Engineer: The target is a DUF4307 domain-containing protein from Actinomycetota, possibly just one domain of it, and the binder is a nanobody.

Target sequence: MSDEFSYNQRYGIRRRRGWVAPAIFFAITGTTWLVWTGLHHSNPPIRYSLISYSITSEQEISLRYSVVRQDKDASIICVLIARDFDKNVVGQINDEIGPGLASFERTTAVKSRGPAVNADVISCRLK

Starting nanobody: QVQLQESGGGLVQAGGSLRLSCAASGNYYGNDPMGWYRQAPGKEREFVAAISYRGKTDYADSVKGRFTISRDNAKNTVYLQMNSLKPEDTAVYYCASQSLRYWGQGTQVTVSS

Modelled complex:
Amino acid sequence: MSDEFSYNQRYGIRRRRGWVAPAIFFAITGTTWLVWTGLHHSNPPIRYSLISYSITSEQEISLRYSVVRQDKDASIICVLIARDFDKNVVGQINDEIGPGLASFERTTAVKSRGPAVNADVISCRLK
Amino acid sequence: QVQLQESGGGLVQAGGSLRLSCAASGNYYGNDPMGWYRQAPGKEREFVAAISYRGKTDYADSVKGRFTISRDNAKNTVYLQMNSLKPEDTAVYYCASQSLRYWGQGTQVTVSS
């Protein structure tokens, strides 16, 4: 009797709800995928970069570098090197960094067995 | 050679406050992050608080809101203000650089109930 006219009213409501529900699902899944992909590709667990170095003696070079890490409660080891004029490695240390700040800069000395002209941080990894 | 000297420890009632100090001397590189660590008897050493040269801070969850770390770069001194102390805060407190290559000898903090 009048129940079929009620379907047209409900169809209008269903059209509104039917269209909104898939749109929300697509937005959530698409946003989740983009966030997940961005976090995995652009945010590695440990980021590091050289800031500067200064030659302090014929047997020592001072190195300043920055670290940004995701897990501030885990210890990391950064490998620091010193190179001579011929690009030979003349010094290397494992700089261990304990729990603490997630983002920081630090300075340390690398002892060398000959005159160093260059220093670098070549890797940082979880201990 | 870098030397770190802690001071300010002692016995305090629960709910009380202490302020620890850590003075650095010797051939110190000055702009390293510094931190406080603690070790209760029979437990492993745990992180308490850290501060960068520029004043960025972080805290363990167990002390957040009760402890405040600060530093005075002109004096090469780091402070830990400990408020609302609990018996579980009882430990030896160590000042250290974040590289863990430079440690103090520790200062005892005892919180009685």

Where is the site?

Analyst: It spans several target strands and nearby loops, with charged, polar and hydrophobic side chains. Numbering is sequential along each chain, with no antibody scheme. Every structure and outcome here is predicted, and none rests on a binding measurement.

Engineer: How does the mutation N31E, in CDR1, affect recognition of the target?

Analyst: Predicted recognition improves. The starting nanobody has no reliable placement, whereas the mutant docks with E31 in a salt bridge to target R64. The new negative charge plausibly helps locate the loop. This becomes the reference.

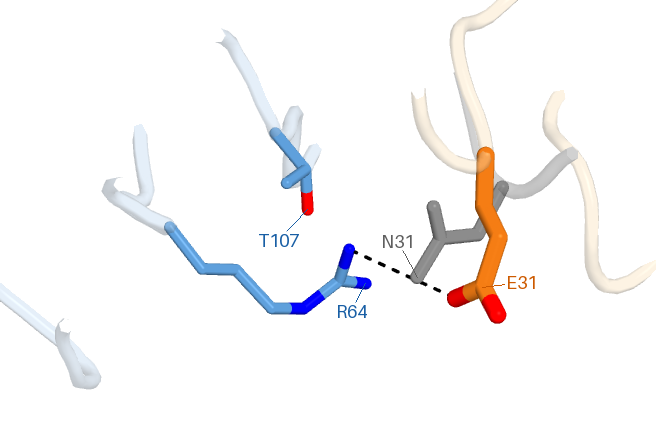
N31E near target R64 and T107, with the old side chain gray, the new one orange and target residues blue. Throughout, dashed lines are the polar contacts of just the one model drawn; the text goes by what most predictions agree on, which may be fewer bonds.

Engineer: Good or bad for binding: D32N, next door?

Analyst: Good, by prediction. D32 has a salt bridge with target R106. Neutral N32 still lies against that arginine and hydrogen-bonds to the target's T107 backbone, which may suit the amide because it can donate hydrogen bonds. Binder E31 trades its salt bridge for a bond from its backbone to target R64, and binder Y28 settles against target S62 and T107. N32 is carried forward.

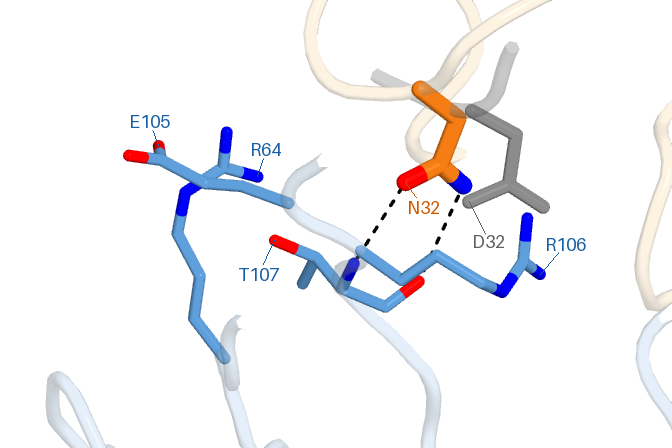
D32N with target R64, E105, R106 and T107.

Engineer: Is D58L, in CDR2, something I'd regret ordering?

Analyst: Not really; predicted binding is about unchanged. Leucine gives up the salt bridge to target K72 but rests against K72, G100 and L101, so nonpolar contact may compensate. Binder S99 also bonds to the target's E96 backbone, while binder A50 leaves target L101. The reference keeps D58.

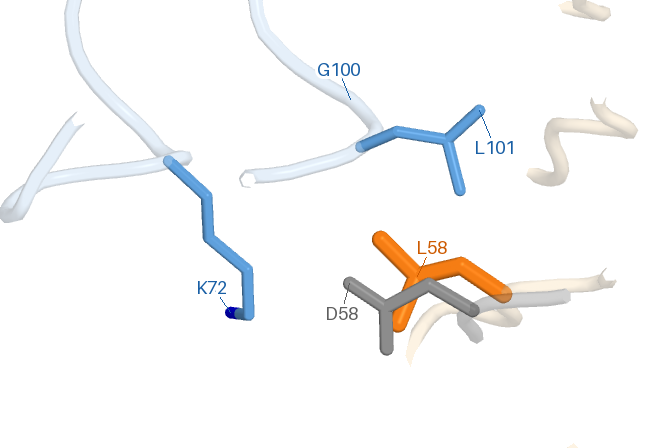
D58L with target K72, G100 and L101.

Engineer: In what direction, if any, would P33M move binding?

Analyst: Sharply downward, in the prediction. This CDR1 proline sits against target F104, and with methionine the nanobody has no dependable pose. A long, flexible chain may be a poor substitute for a compact ring that also restrains the loop. Proline stays.

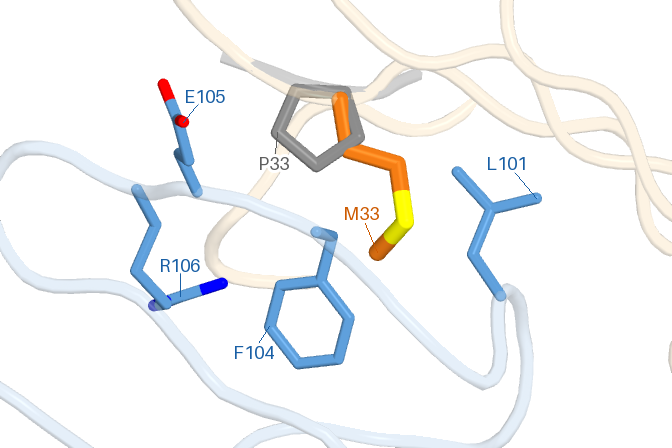
P33M with target L101, F104, E105 and R106.

Engineer: What's the effect of N32S with P33R?

Analyst: Negative, and the predicted drop is large. The reference uses N32 against target R106 and T107, and P33 against target F104; the mutant cannot be placed with confidence. Losing proline could be enough, given P33M, but the two effects aren't separable. Neither mutation is kept.

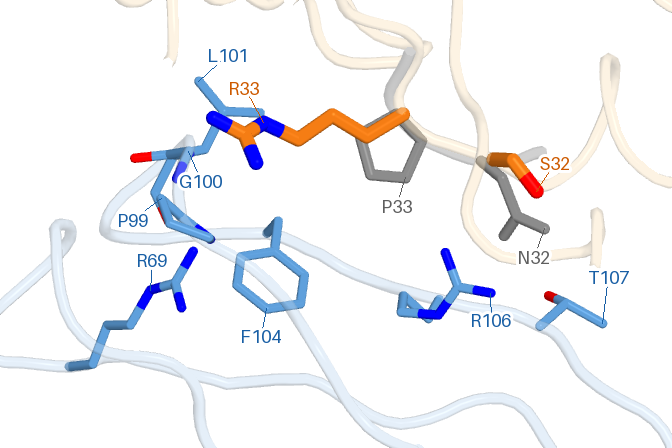
N32S and P33R laid onto the earlier design's pose, with target residues including L101, F104, R106 and T107.

Engineer: Would T57H in CDR2, with L100P in CDR3, compromise the binder's hold?

Analyst: Unlikely; the hold is predicted to tighten. Binder position 57 only grazes target L101 either way. Binder L100 hardly reaches target R106, whereas P100 rests on target E96 and may stiffen CDR3. Binder A50 gains contact with target G100, and binder E31 loses it with target T107. Neither mutation can take sole credit, and both enter the reference.

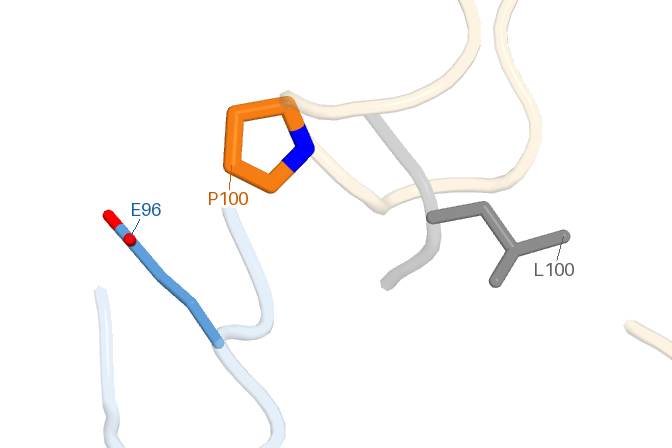
L100P beside target E96, with the old binder laid onto the new pose.

Engineer: Can you help me understand what R101K, in CDR3, does to recognition?

Analyst: Predicted recognition looks essentially the same. Binder R101 just brushes target N94, and lysine keeps the charge but finds no lasting partner, so little seems at stake. Binder D58 also loses its packing against target K72. Arginine stays.

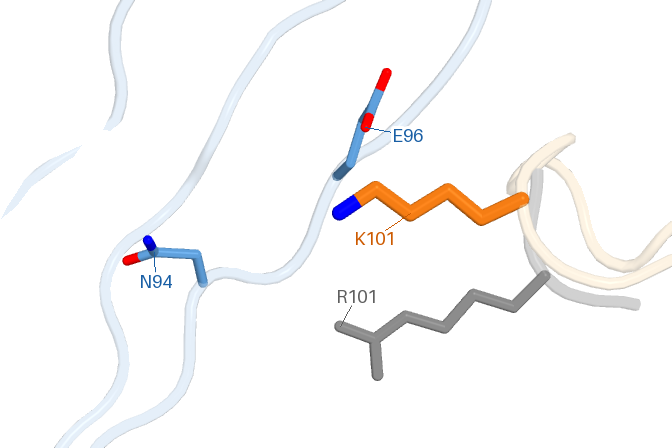
R101K with target N94 and E96.

Engineer: Good or bad: I51L with D58G, both in CDR2?

Analyst: Bad, as modelled. Binder position 51 remains at the fringe of target L101. Glycine loses both the salt bridge and the packing with target K72, offering no replacement side chain as L58 does. Binder A50 also leaves target G100, though binder N32 gains packing with target T107. Glycine is a plausible cause, but I51L may contribute. The reference stands.

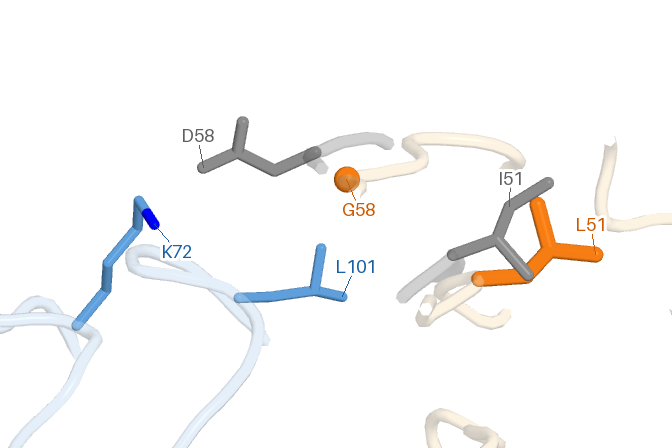
I51L and D58G with target K72 and L101.

Engineer: Would I regret ordering P33S?

Analyst: Probably; predicted binding gets worse. Proline's close fit against target F104 gives way to glancing contact with L101, F104 and E105. Binder Y37 gains contact with target P99, while binder D58 loses packing with target K72. Small size alone apparently can't replace the ring, so P33 remains.

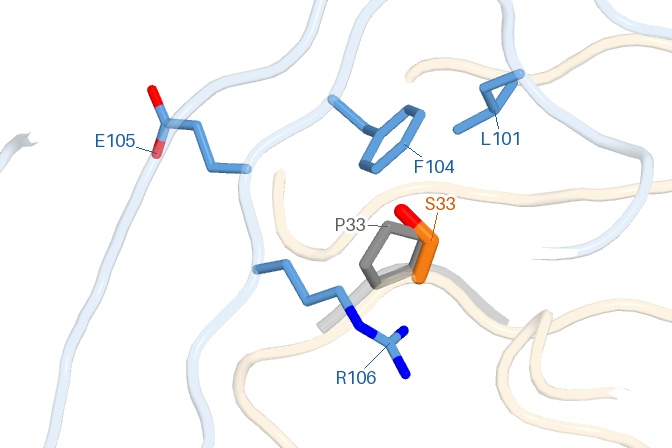
P33S with target L101, F104, E105 and R106.

Engineer: Which way would I51R with P100R move binding?

Analyst: Downward, by prediction. Binder R51 is as peripheral to target L101 as isoleucine is. Binder R100 keeps proline's contact with target E96, adds a salt bridge and a backbone hydrogen bond there, and bonds to target S75. Binder K56 also bonds to target S103. However, the backbone bonds from binder E31 and Q97's counterpart in this reference, S97, to target R64 and R106 disappear, as does binder A50's contact with target G100. Those losses may outweigh the gains, and neither arginine is kept.

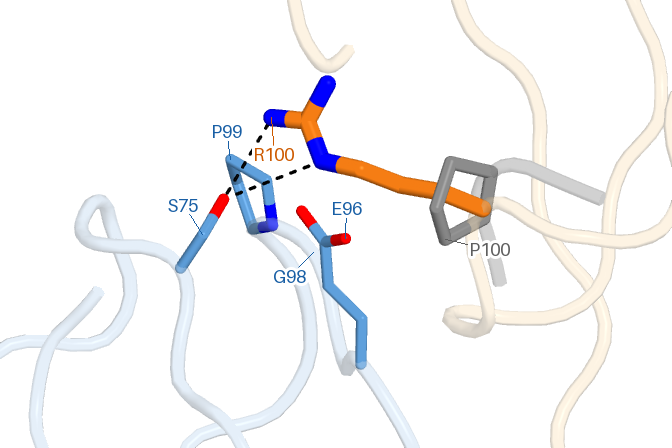
P100R with target S75, E96, G98 and P99.

Engineer: What's the effect of P33Q?

Analyst: Negative, in the model. Glutamine lies against target L101 instead of F104, and binder S97 loses its backbone bond to target R106. This again suggests that proline's shape or rigidity matters, and the reference retains it.

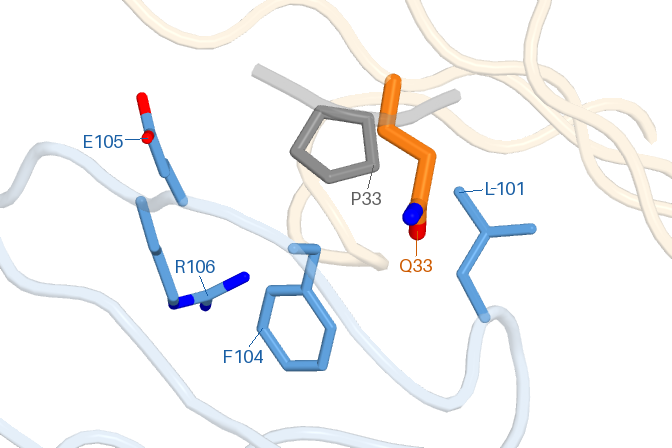
P33Q with target L101, F104, E105 and R106.

Engineer: Is S52V, in CDR2, likely to compromise the hold?

Analyst: Yes, severely, according to the prediction. Serine only skims target L101, yet valine leaves no trustworthy pose. The contacts don't explain this, though a branched, nonpolar side chain might disturb the loop. Serine stays.

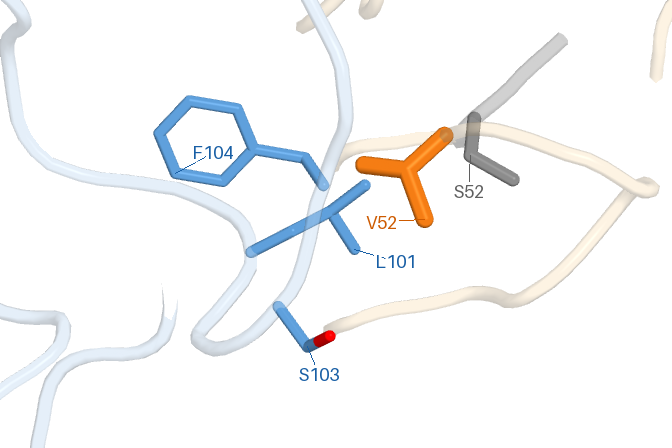
S52V laid onto the earlier design's pose, with target L101, S103 and F104.

Engineer: How would I51W with P100R affect recognition?

Analyst: Predicted recognition suffers greatly. In the reference, binder I51 lightly touches target L101 and binder P100 meets target E96; the mutant has no convincing placement. It differs from the I51R and P100R pair only at 51, so tryptophan is the more damaging there, perhaps through its bulk. The reference is unchanged.

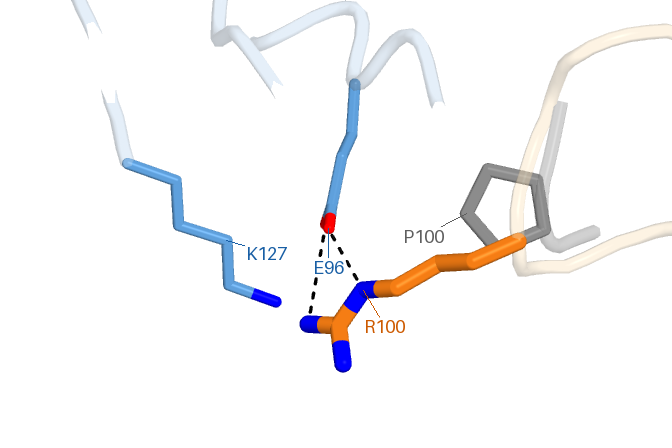
P100R with target E96 and K127.

Engineer: Good or bad for binding: S97Q, in CDR3?

Analyst: Good, with a large predicted gain. Both residues bond to target R106 through their backbone, so direct contacts don't explain it. The visible shift is in CDR1, where Y28 leaves target S62 and T107, and Y29 settles against target T107 and T108. Glutamine may act indirectly, by altering how the loops sit. This mutant becomes the reference.

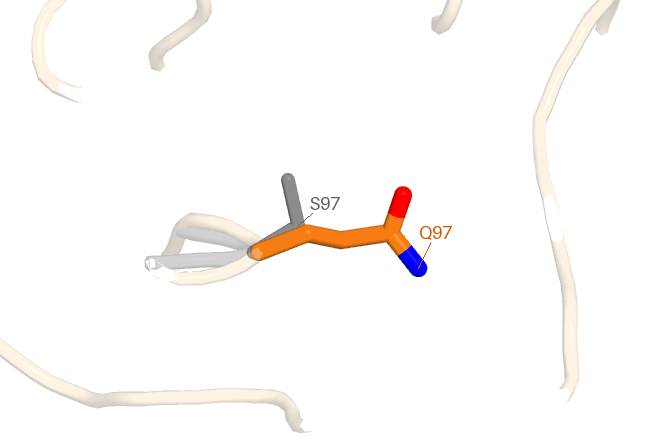
S97Q, with no target residue close enough to be drawn.

Engineer: Would I regret ordering Y29V with E31I, both in CDR1?

Analyst: Probably; binding is expected to weaken. Besides covering target T107 and T108, Y29 hydrogen-bonds to the target's A109 backbone. Valine, shorter and without a hydroxyl, makes no lasting contact. I31 leans on target T107 but lacks E31's backbone bond to target R64. Either loss could matter, and neither mutation is kept.

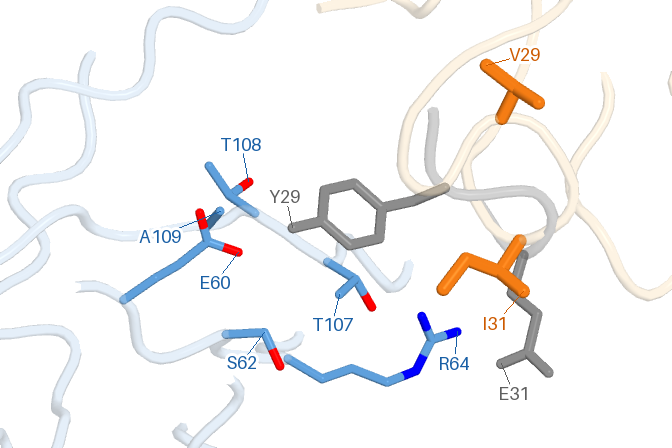
Y29V and E31I with target E60, S62, R64, T107, T108 and A109.

Engineer: In what direction would R101Y move binding?

Analyst: Neither way; predicted binding stays about level. Binder R101 has no persistent partner in this reference, while tyrosine rests against target E96 and hydrogen-bonds to it. The extra contact brings no clear benefit, suggesting a tolerant position. Arginine remains.

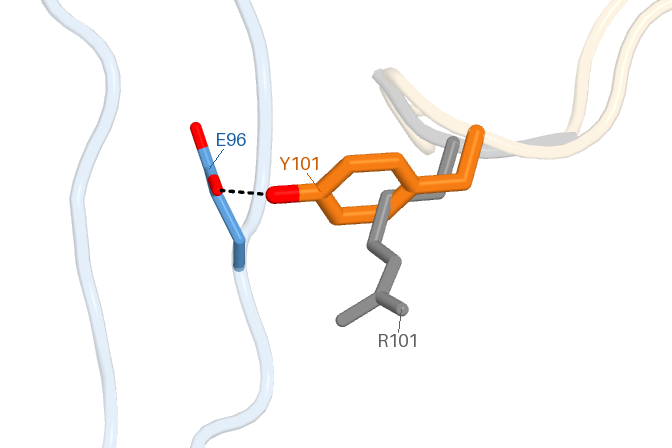
R101Y beside target E96.

Engineer: Which design comes out best overall?

Analyst: The one carrying N31E, D32N, T57H, S97Q and L100P. Its predicted binding is far better than the start's, and its modelled interface is confident.

Final nanobody: QVQLQESGGGLVQAGGSLRLSCAASGNYYGENPMGWYRQAPGKEREFVAAISYRGKHDYADSVKGRFTISRDNAKNTVYLQMNSLKPEDTAVYYCAQQSPRYWGQGTQVTVSS

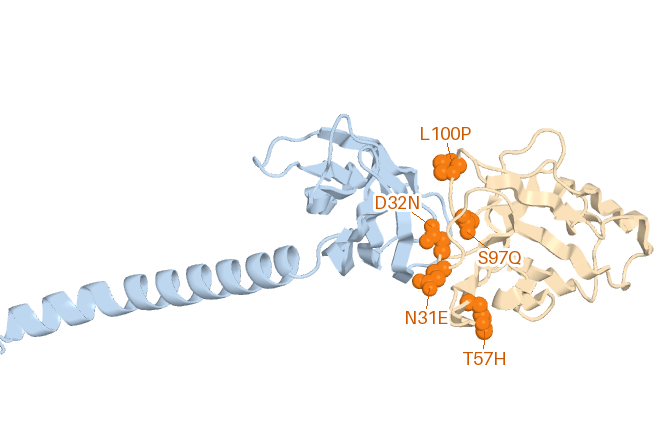
The whole final complex, with the target pale blue, the binder pale orange and side chains that differ from the start as orange spheres.

Engineer: So what does this target want from a binder?

Analyst: The predictions favor a CDR1 fitted along the target's F104 to A109 stretch: aromatic Y29 over T107 and T108, a neutral amide at 32 bonding to the T107 backbone, and proline at 33 against L101 and F104. Glutamate is favored at binder 31, although its final bond to target R64 uses the backbone.

The target's G98 to L101 loop is held by binder framework residues Y37 and F47, small A50 and hydrogen-bonding Q98, none of them varied here. In CDR3, the predictions favor glutamine at 97 and, in company with H57, proline at 100 against target E96. Binder 58 accepts aspartate or leucine against target K72, and binder 101 tolerates arginine, lysine or tyrosine.

They disfavor replacing binder P33, valine at 52 and tryptophan at 51, along with the paired mutations that remove Y29, put glycine at 58 or put arginine at 100. An added salt bridge is no guarantee of better predicted binding, especially when contacts elsewhere are lost.